The target is SecB from Pseudoalteromonas, a chaperone of bacterial protein export, and the binder is a nanobody. Binding effects are assessed in silico, so all structures and outcomes here are computed rather than measured.

Target sequence: MTNKDNTTAVEQSFELQKIYHKKSTFDAPNAPAVFLDEWKPSISVDLNTEANRISDTTYEVVLTVKCKAKATNSDTQLFNTTVEQAGIFEIEGYEETEIMALVGSYCPAQLYPFARNHISSQVLHGGFPQLLLAPVDFDALLDDAIKSADQESQGSETNDTDDEVEVI

Starting nanobody: QVQLVESGGGLVQAGGSLRLSCVVSGSYSLADVGGWYRQAPGKQRELVAAINVLEIKLYVDSVKGRFTISKDNAKKTVYLQMNSLKPEDTADYFCNLQYVRRRGAQVWGQGTQVTVSS

Computed backbone of the complex, before any changes:
Amino acid sequence: MTNKDNTTAVEQSFELQKIYHKKSTFDAPNAPAVFLDEWKPSISVDLNTEANRISDTTYEVVLTVKCKAKATNSDTQLFNTTVEQAGIFEIEGYEETEIMALVGSYCPAQLYPFARNHISSQVLHGGFPQLLLAPVDFDALLDDAIKSADQESQGSETNDTDDEVEVI
Amino acid sequence: QVQLVESGGGLVQAGGSLRLSCVVSGSYSLADVGGWYRQAPGKQRELVAAINVLEIKLYVDSVKGRFTISKDNAKKTVYLQMNSLKPEDTADYFCNLQYVRRRGAQVWGQGTQVTVSS
């Protein structure tokens, strides 16, 4: 049999080695007065991921979760909390494109449950009702962004140029 | 067809700054993954930084905190802001664009030379 497509010839590995938080902050700038009012928050959440290639096969991926709560009617800040949730990953045998997909979806997906739990604990310890962030589908986020970028770039085109690509 | 035009290289003293630009021409949009690589004389080409459509960024440890990758979809440009430059950063810098949805097609630029003098 000469069909290499059916043979496992790829020496790929992906392994989470360590999970840790690098930084967390919690601030309730308008306490204690905000505790005298009815709890009616407007919650905003921002997610950001950054990766660092520490060595040829070792990566640190940092998921930053920023969560802000404001009173719905007054725009008064209730709390502001940030978690930088990190993991060390060993990633071998992948192409560069695949590594970007891993650090852009699989890695933050592994970190998010820990970041979510930390946010919930910070808010609770801050004296506010416990906040449970919704699950996030990082694969879907990436896929939707790719599709959206496609649609934005599919405007008018001029396909009359013969371009050369050089690698020096 | 896709062509990359890199610019912004040159000679700079240690501690200085440069901003590299990589512009996509032709009919293609800005890629799903944009990256900067470098190659010093006698060395293998190495990744410096990469950025995807979600603006998720990957850096190598030697440049983290000094270099910033960014992009502008409207201008079809990928940038590399290089601060606190060191003589060890001297290399040819190459832009690489990867189009995941086009069977992982890759496009490389010609390179732009960066020389950091002590």

The site comprises a SecB strand running from Thr49 to Ile54 and helical surfaces around Met100 and from Leu141 to Ser153. Initially, the nanobody's CDR2 and adjoining framework lie along the strand, while all three CDRs reach the helices. Numbering is sequential along each chain and follows no antibody scheme. Every mutation is in the binder and is made on the incumbent, the best design so far.

The computed result for p.Lys57Tyr/p.Leu58Asn is far weaker binding than the starting design. In CDR2, Lys57 originally makes a backbone hydrogen bond with target Ala51, and Leu58 rests against target Ala51, Asn52, Arg53, Tyr59 and Met100. The mutant cannot be placed with confidence. Polar asparagine plausibly suits that niche poorly, but the two mutations cannot be separated.

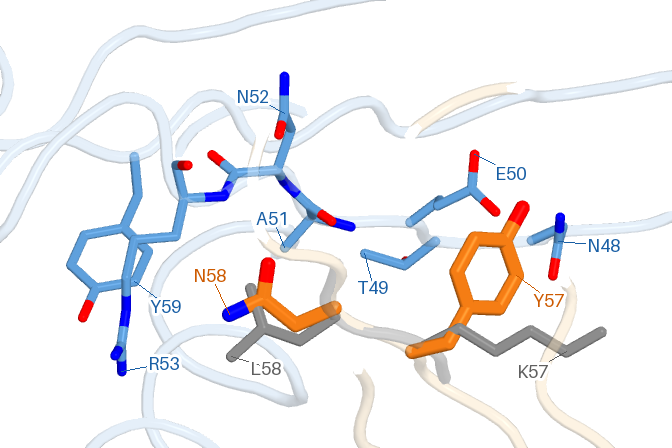
The p.Lys57Tyr/p.Leu58Asn mutant laid onto the incumbent's pose near target Ala51, Asn52, Arg53 and Tyr59, with old side chains gray, new ones orange and target residues blue. Here and below, any dashes link polar atoms that lie close in one sampled model; only those that persist from model to model count as bonds in the text.

In terms of predicted binding, p.Leu54Thr makes the nanobody inferior to the incumbent. Leucine at this CDR2 position covers target Leu142 and Ala145, whereas threonine retains only Leu142, and the pose moves. A shorter, more polar side chain probably covers this hydrophobic patch less well.

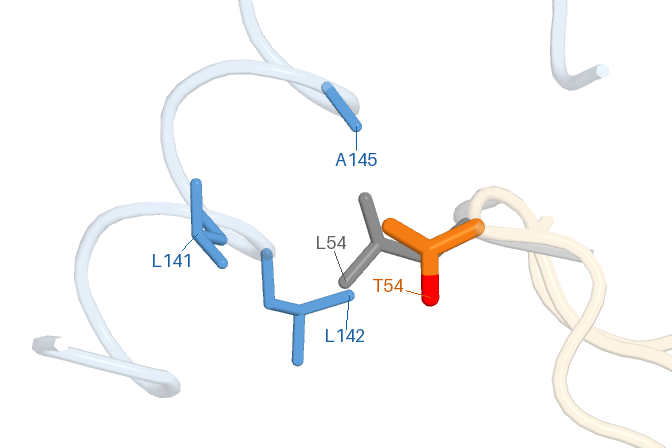
The p.Leu54Thr mutation beside target Leu141, Leu142 and Ala145.

In the presence of p.Leu54Glu/p.Tyr59Leu, modelled binding appears greatly diminished. Glu54 still reaches target Leu142 and Ala145 and adds a hydrogen bond to the Leu142 backbone. Binder Leu59 keeps the tyrosine's backbone bonds with target Ala51 and Arg53 but loses its packing on Glu50. As the pose shifts, contacts form with target Ala149 and Glu152, while binder Ser29, Gln98 and Arg101 each give one up. Placing a charge on a nonpolar patch may be costly, although neither mutation is tested alone.

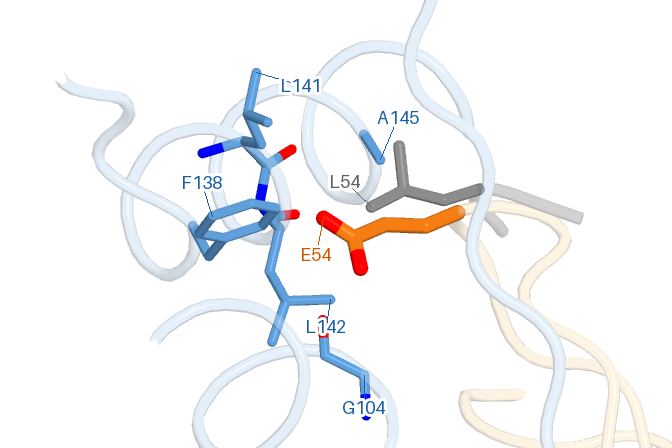
The p.Leu54Glu mutation among target Phe138, Leu141, Leu142 and Ala145.

Against the target, the p.Asn52Pro/p.Leu58Gly form is predicted to perform far worse than the incumbent. Both original CDR2 residues touch target Met100, and the mutant has no reliable pose. Glycine removes the side chain that bridges the target's strand and helix, and proline constrains the backbone, so either could be responsible.

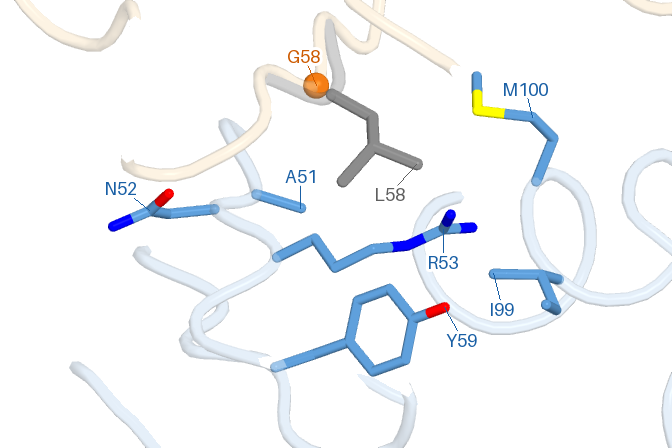
The p.Leu58Gly mutation, laid onto the incumbent's pose, near target Ala51, Arg53, Tyr59 and Met100.

The model marks p.Ile56Thr as probably a better binder, and this mutant becomes the incumbent. Threonine keeps this CDR2 position's contacts with target Thr49 and Gly104 and adds Val103. Next door, binder Lys57 gains a backbone hydrogen bond with target Thr49, though binder Leu58 loses touch with target Arg53. Being smaller than isoleucine but still β-branched, threonine may let CDR2 settle closer to the target strand.

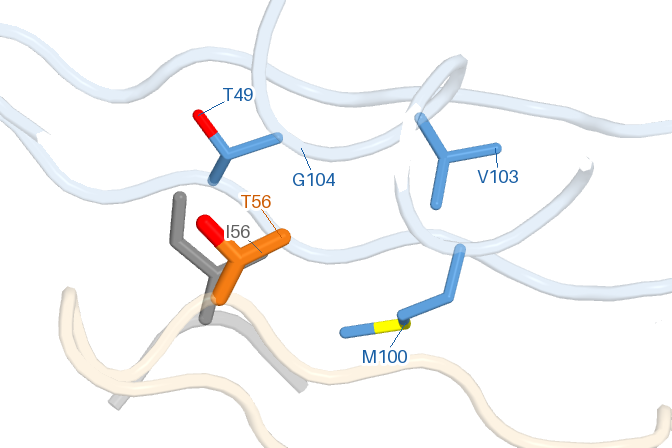
The p.Ile56Thr mutation with target Thr49, Met100, Val103 and Gly104.

With p.Val53Phe/p.Tyr59Pro in place, predicted binding falls sharply, and no dependable pose emerges. In the incumbent, binder Val53 lies against the helix at target Ala145, and binder Tyr59 pairs its backbone with target Ala51 and Arg53. Proline lacks the amide hydrogen used in such pairing, while phenylalanine may crowd the helix. Their shares of the loss are unknown.

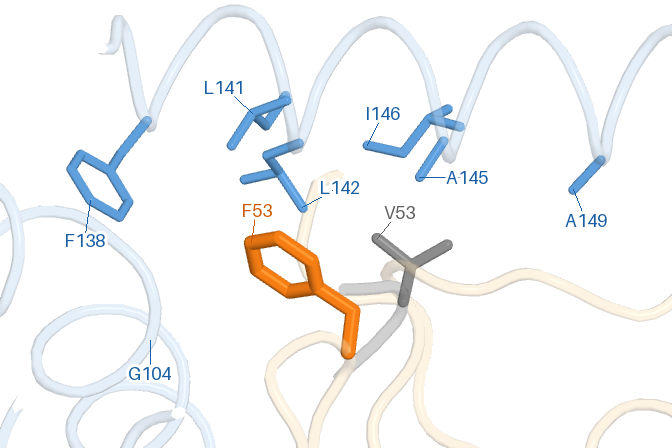
The p.Val53Phe mutation facing target Leu142, Ala145, Ile146 and Ala149.

For p.Asn52Phe, the calculation gives weaker binding. Where the binder's asparagine touches only target Met100, phenylalanine also reaches Val103 and Gly104. Binder Leu30, Tyr37 and Leu47 gain contacts too, but binder Thr56 loses target Gly104. The ring may intrude on the space Thr56 uses; in any case, a broader set of contacts need not mean a better design.

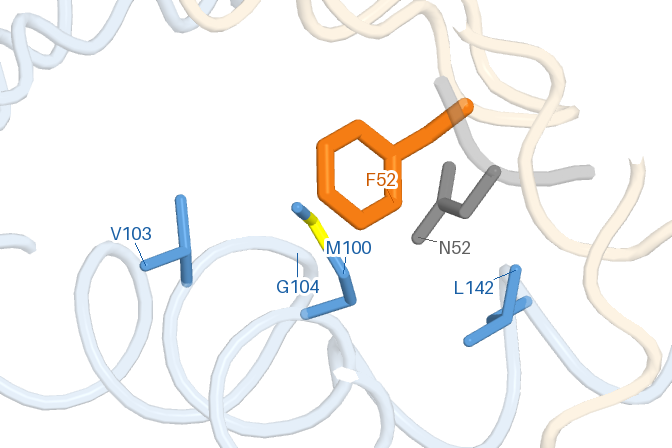
The p.Asn52Phe mutation near target Met100, Val103, Gly104 and Leu142.

As regards binding, p.Gly34Leu/p.Gln106Glu presumably makes the nanobody superior to the incumbent, and both mutations are carried forward alongside Thr56. Neither position, in CDR1 and CDR3 respectively, contacts SecB consistently before or after. Elsewhere, binder Leu30 gains a backbone hydrogen bond to target Ser153, and binder Ala31 meets target Ile146. Binder Leu58 regains target Arg53 as binder Val60 releases it. An indirect effect on loop shape is plausible, but neither mutation can be credited individually.

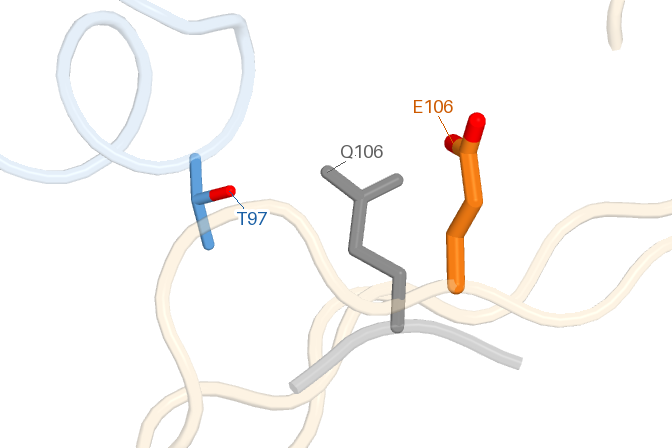
The p.Gln106Glu mutation and target Thr97.

With p.Ser29Gly/p.Arg101His present, computed binding appears unaffected, and the incumbent stays. In CDR1, glycine forfeits the serine's hydrogen bond to target Asp150 and only grazes Ser153. In CDR3, histidine replaces the arginine's salt bridge to that aspartate with a hydrogen bond and packing. A neutral polar partner may therefore suffice for Asp150.

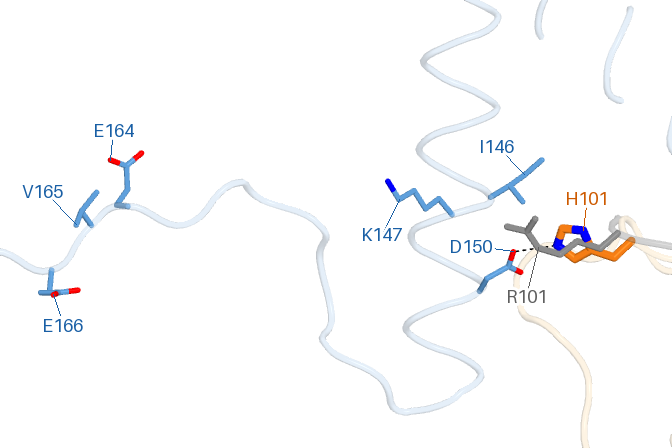
The p.Arg101His mutation near target Ile146, Lys147 and Asp150.

The p.Tyr99Glu/p.Arg101Tyr form is expected to perform on a par with the incumbent and is not retained. Binder position 99 merely brushes target Thr97 with either side chain. Tyr101 packs against target Ile146 and Asp150 and hydrogen-bonds to the latter, perhaps compensating for the lost salt bridge. Nearby, binder Gln98 loses its bond to the target Thr97 backbone.

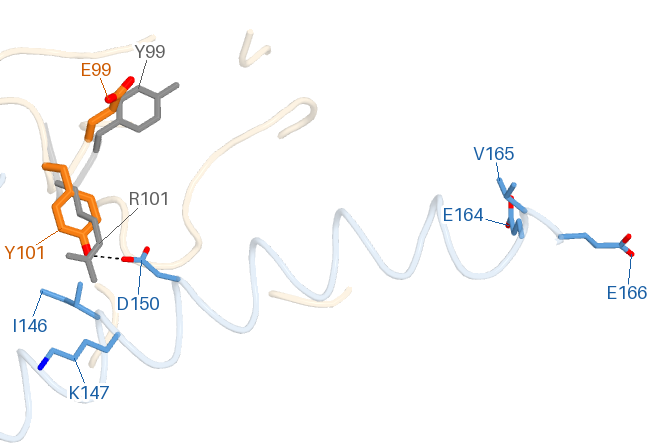
The p.Tyr99Glu/p.Arg101Tyr mutant with target Ile146, Lys147 and Asp150.

The prediction for p.Ser27Asn is a probably neutral change. This CDR1 serine has no stable partner, and asparagine only skims target Glu157. Binder Val33 and Gln98 pick up target Thr97 and Glu96 respectively, as they do in the two preceding mutants, so those contacts seem unspecific to this mutation.

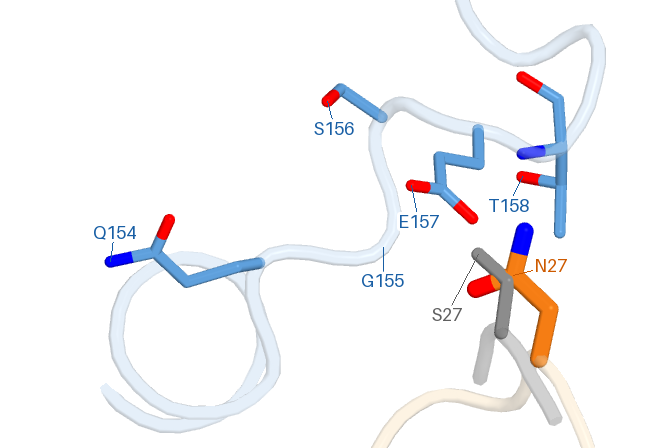
The p.Ser27Asn mutation beside target Gln154, Ser156 and Glu157.

With p.Arg103Asp in place, modelled binding stays level. The CDR3 arginine forms a salt bridge with target Glu98, whereas aspartate finds no lasting contact. That even a charge reversal is tolerated suggests the bridge contributes little, as is common for ion pairs exposed to water.

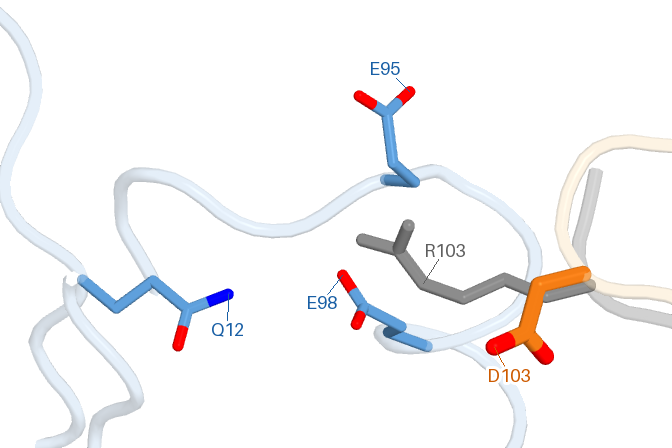
The p.Arg103Asp mutation near target Gln12, Glu95 and Glu98.

Computed binding for p.Tyr59Ile is essentially unaltered. Isoleucine gives up the ring's packing on target Glu50 but preserves the backbone bonds with target Ala51 and Arg53. This CDR2 position thus seems to work mainly through its main chain. The result is consistent with Glu54 having harmed the earlier Leu59 mutant, though it does not establish this.

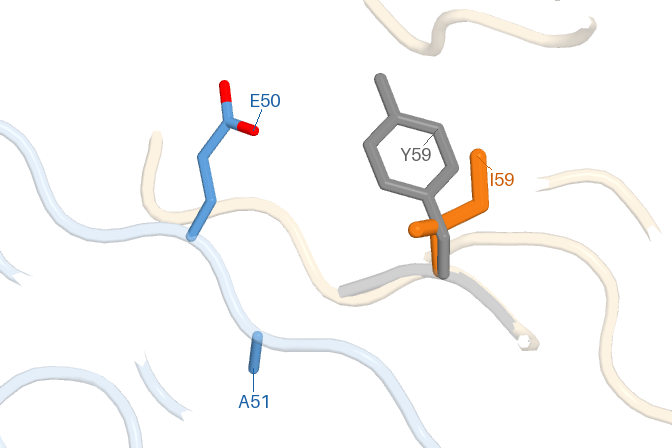
The p.Tyr59Ile mutation alongside target Glu50 and Ala51.

In terms of predicted binding, p.Ser29Thr/p.Arg103Ile leaves the nanobody on par with the incumbent. Threonine retains a hydroxyl and, with it, the hydrogen bond to target Asp150. Ile103 exchanges the salt bridge for packing against target Glu95, Thr97 and Glu98, a polar surface that probably offers little hydrophobic reward.

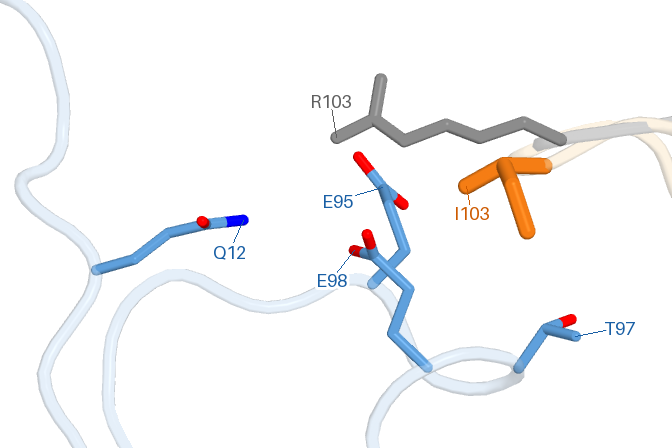
The p.Arg103Ile mutation with target Gln12, Glu95, Thr97 and Glu98.

In the presence of p.Leu30Tyr, binding appears unchanged in the model. The CDR1 leucine touches target Glu152 and bonds through its backbone to Ser153. Tyrosine does both and also packs against target Ala149 and Ser153. This end of the helix seems to accommodate a ring without favoring one.

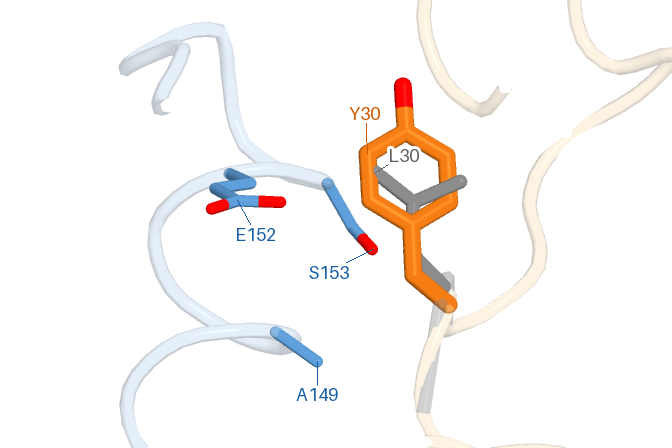
The p.Leu30Tyr mutation against target Ala149, Glu152 and Ser153.

Against SecB, the p.Ser29Thr/p.Ala31Gly form is predicted to match the incumbent. Thr29 again keeps the bond to target Asp150. Glycine removes the methyl group that rests on target Ile146, leaving only glancing contact with Ile146 and Ala149, so that small CDR1 contact seems dispensable.

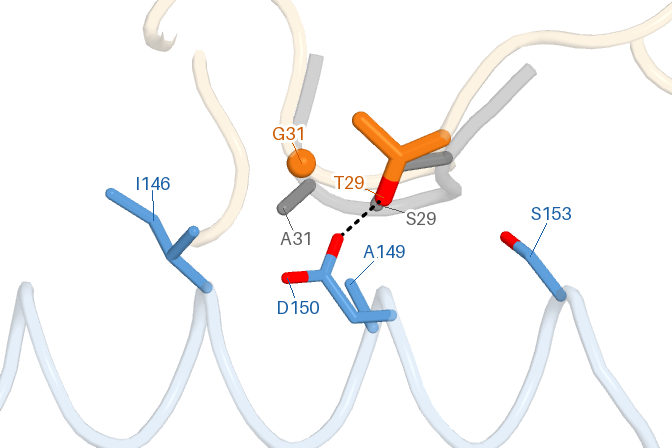
The p.Ser29Thr/p.Ala31Gly mutant near target Ile146, Ala149, Asp150 and Ser153.

The model rates p.Tyr28Val as probably neutral. Tyrosine and valine alike make only marginal contact with target Ser153 from CDR1, so removing the ring presumably costs the interface little.

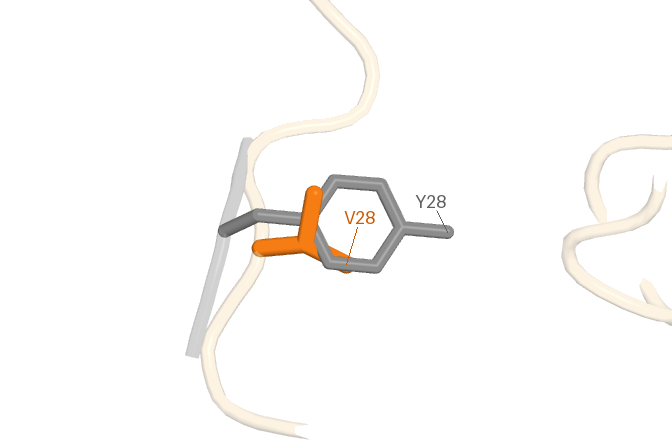
The p.Tyr28Val mutation, with no target residue close enough to be drawn.

The best design overall is therefore p.Gly34Leu/p.Ile56Thr/p.Gln106Glu, which has a confidently modelled interface and is predicted to bind far better than the starting nanobody.

Final sequence: QVQLVESGGGLVQAGGSLRLSCVVSGSYSLADVLGWYRQAPGKQRELVAAINVLETKLYVDSVKGRFTISKDNAKKTVYLQMNSLKPEDTADYFCNLQYVRRRGAEVWGQGTQVTVSS

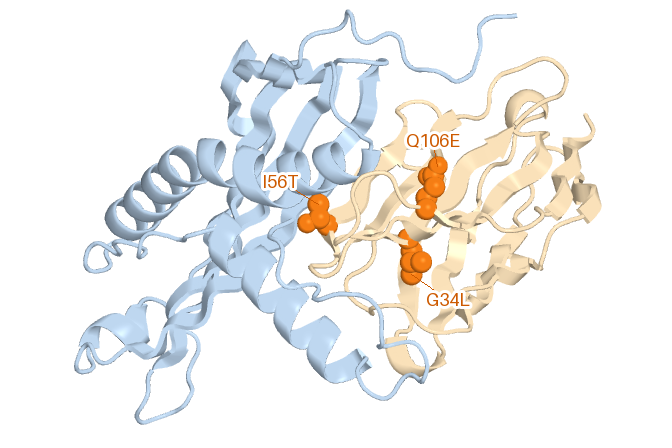
The whole final complex, with SecB pale blue, the nanobody pale orange and the side chains that differ from the start shown as orange spheres.

The predictions favor an interface carried by CDR2, with the backbone of binder positions 57, 59 and 61 paired to target Ala51 and Arg53. They prefer leucine at binder position 54, over target Leu142 and Ala145, and a compact threonine at 56, against target Thr49, Val103 and Gly104. Binder Leu58 appears worth keeping between the strand and target Met100, although it is only ever changed in double mutants. Leu34 and Glu106 are favored as a pair despite making no steady contact. The periphery is more permissive: arginine, histidine and tyrosine at binder position 101 all engage target Asp150, and the substitutions tried at 27 to 31, 99 and 103 change little.

The predictions disfavor a shorter or polar residue at binder position 54 and a bulky ring at 52. Less certainly, because the mutations come in pairs, they also argue against proline in CDR2, added bulk at 53 and loss of the hydrophobic side chain at 58.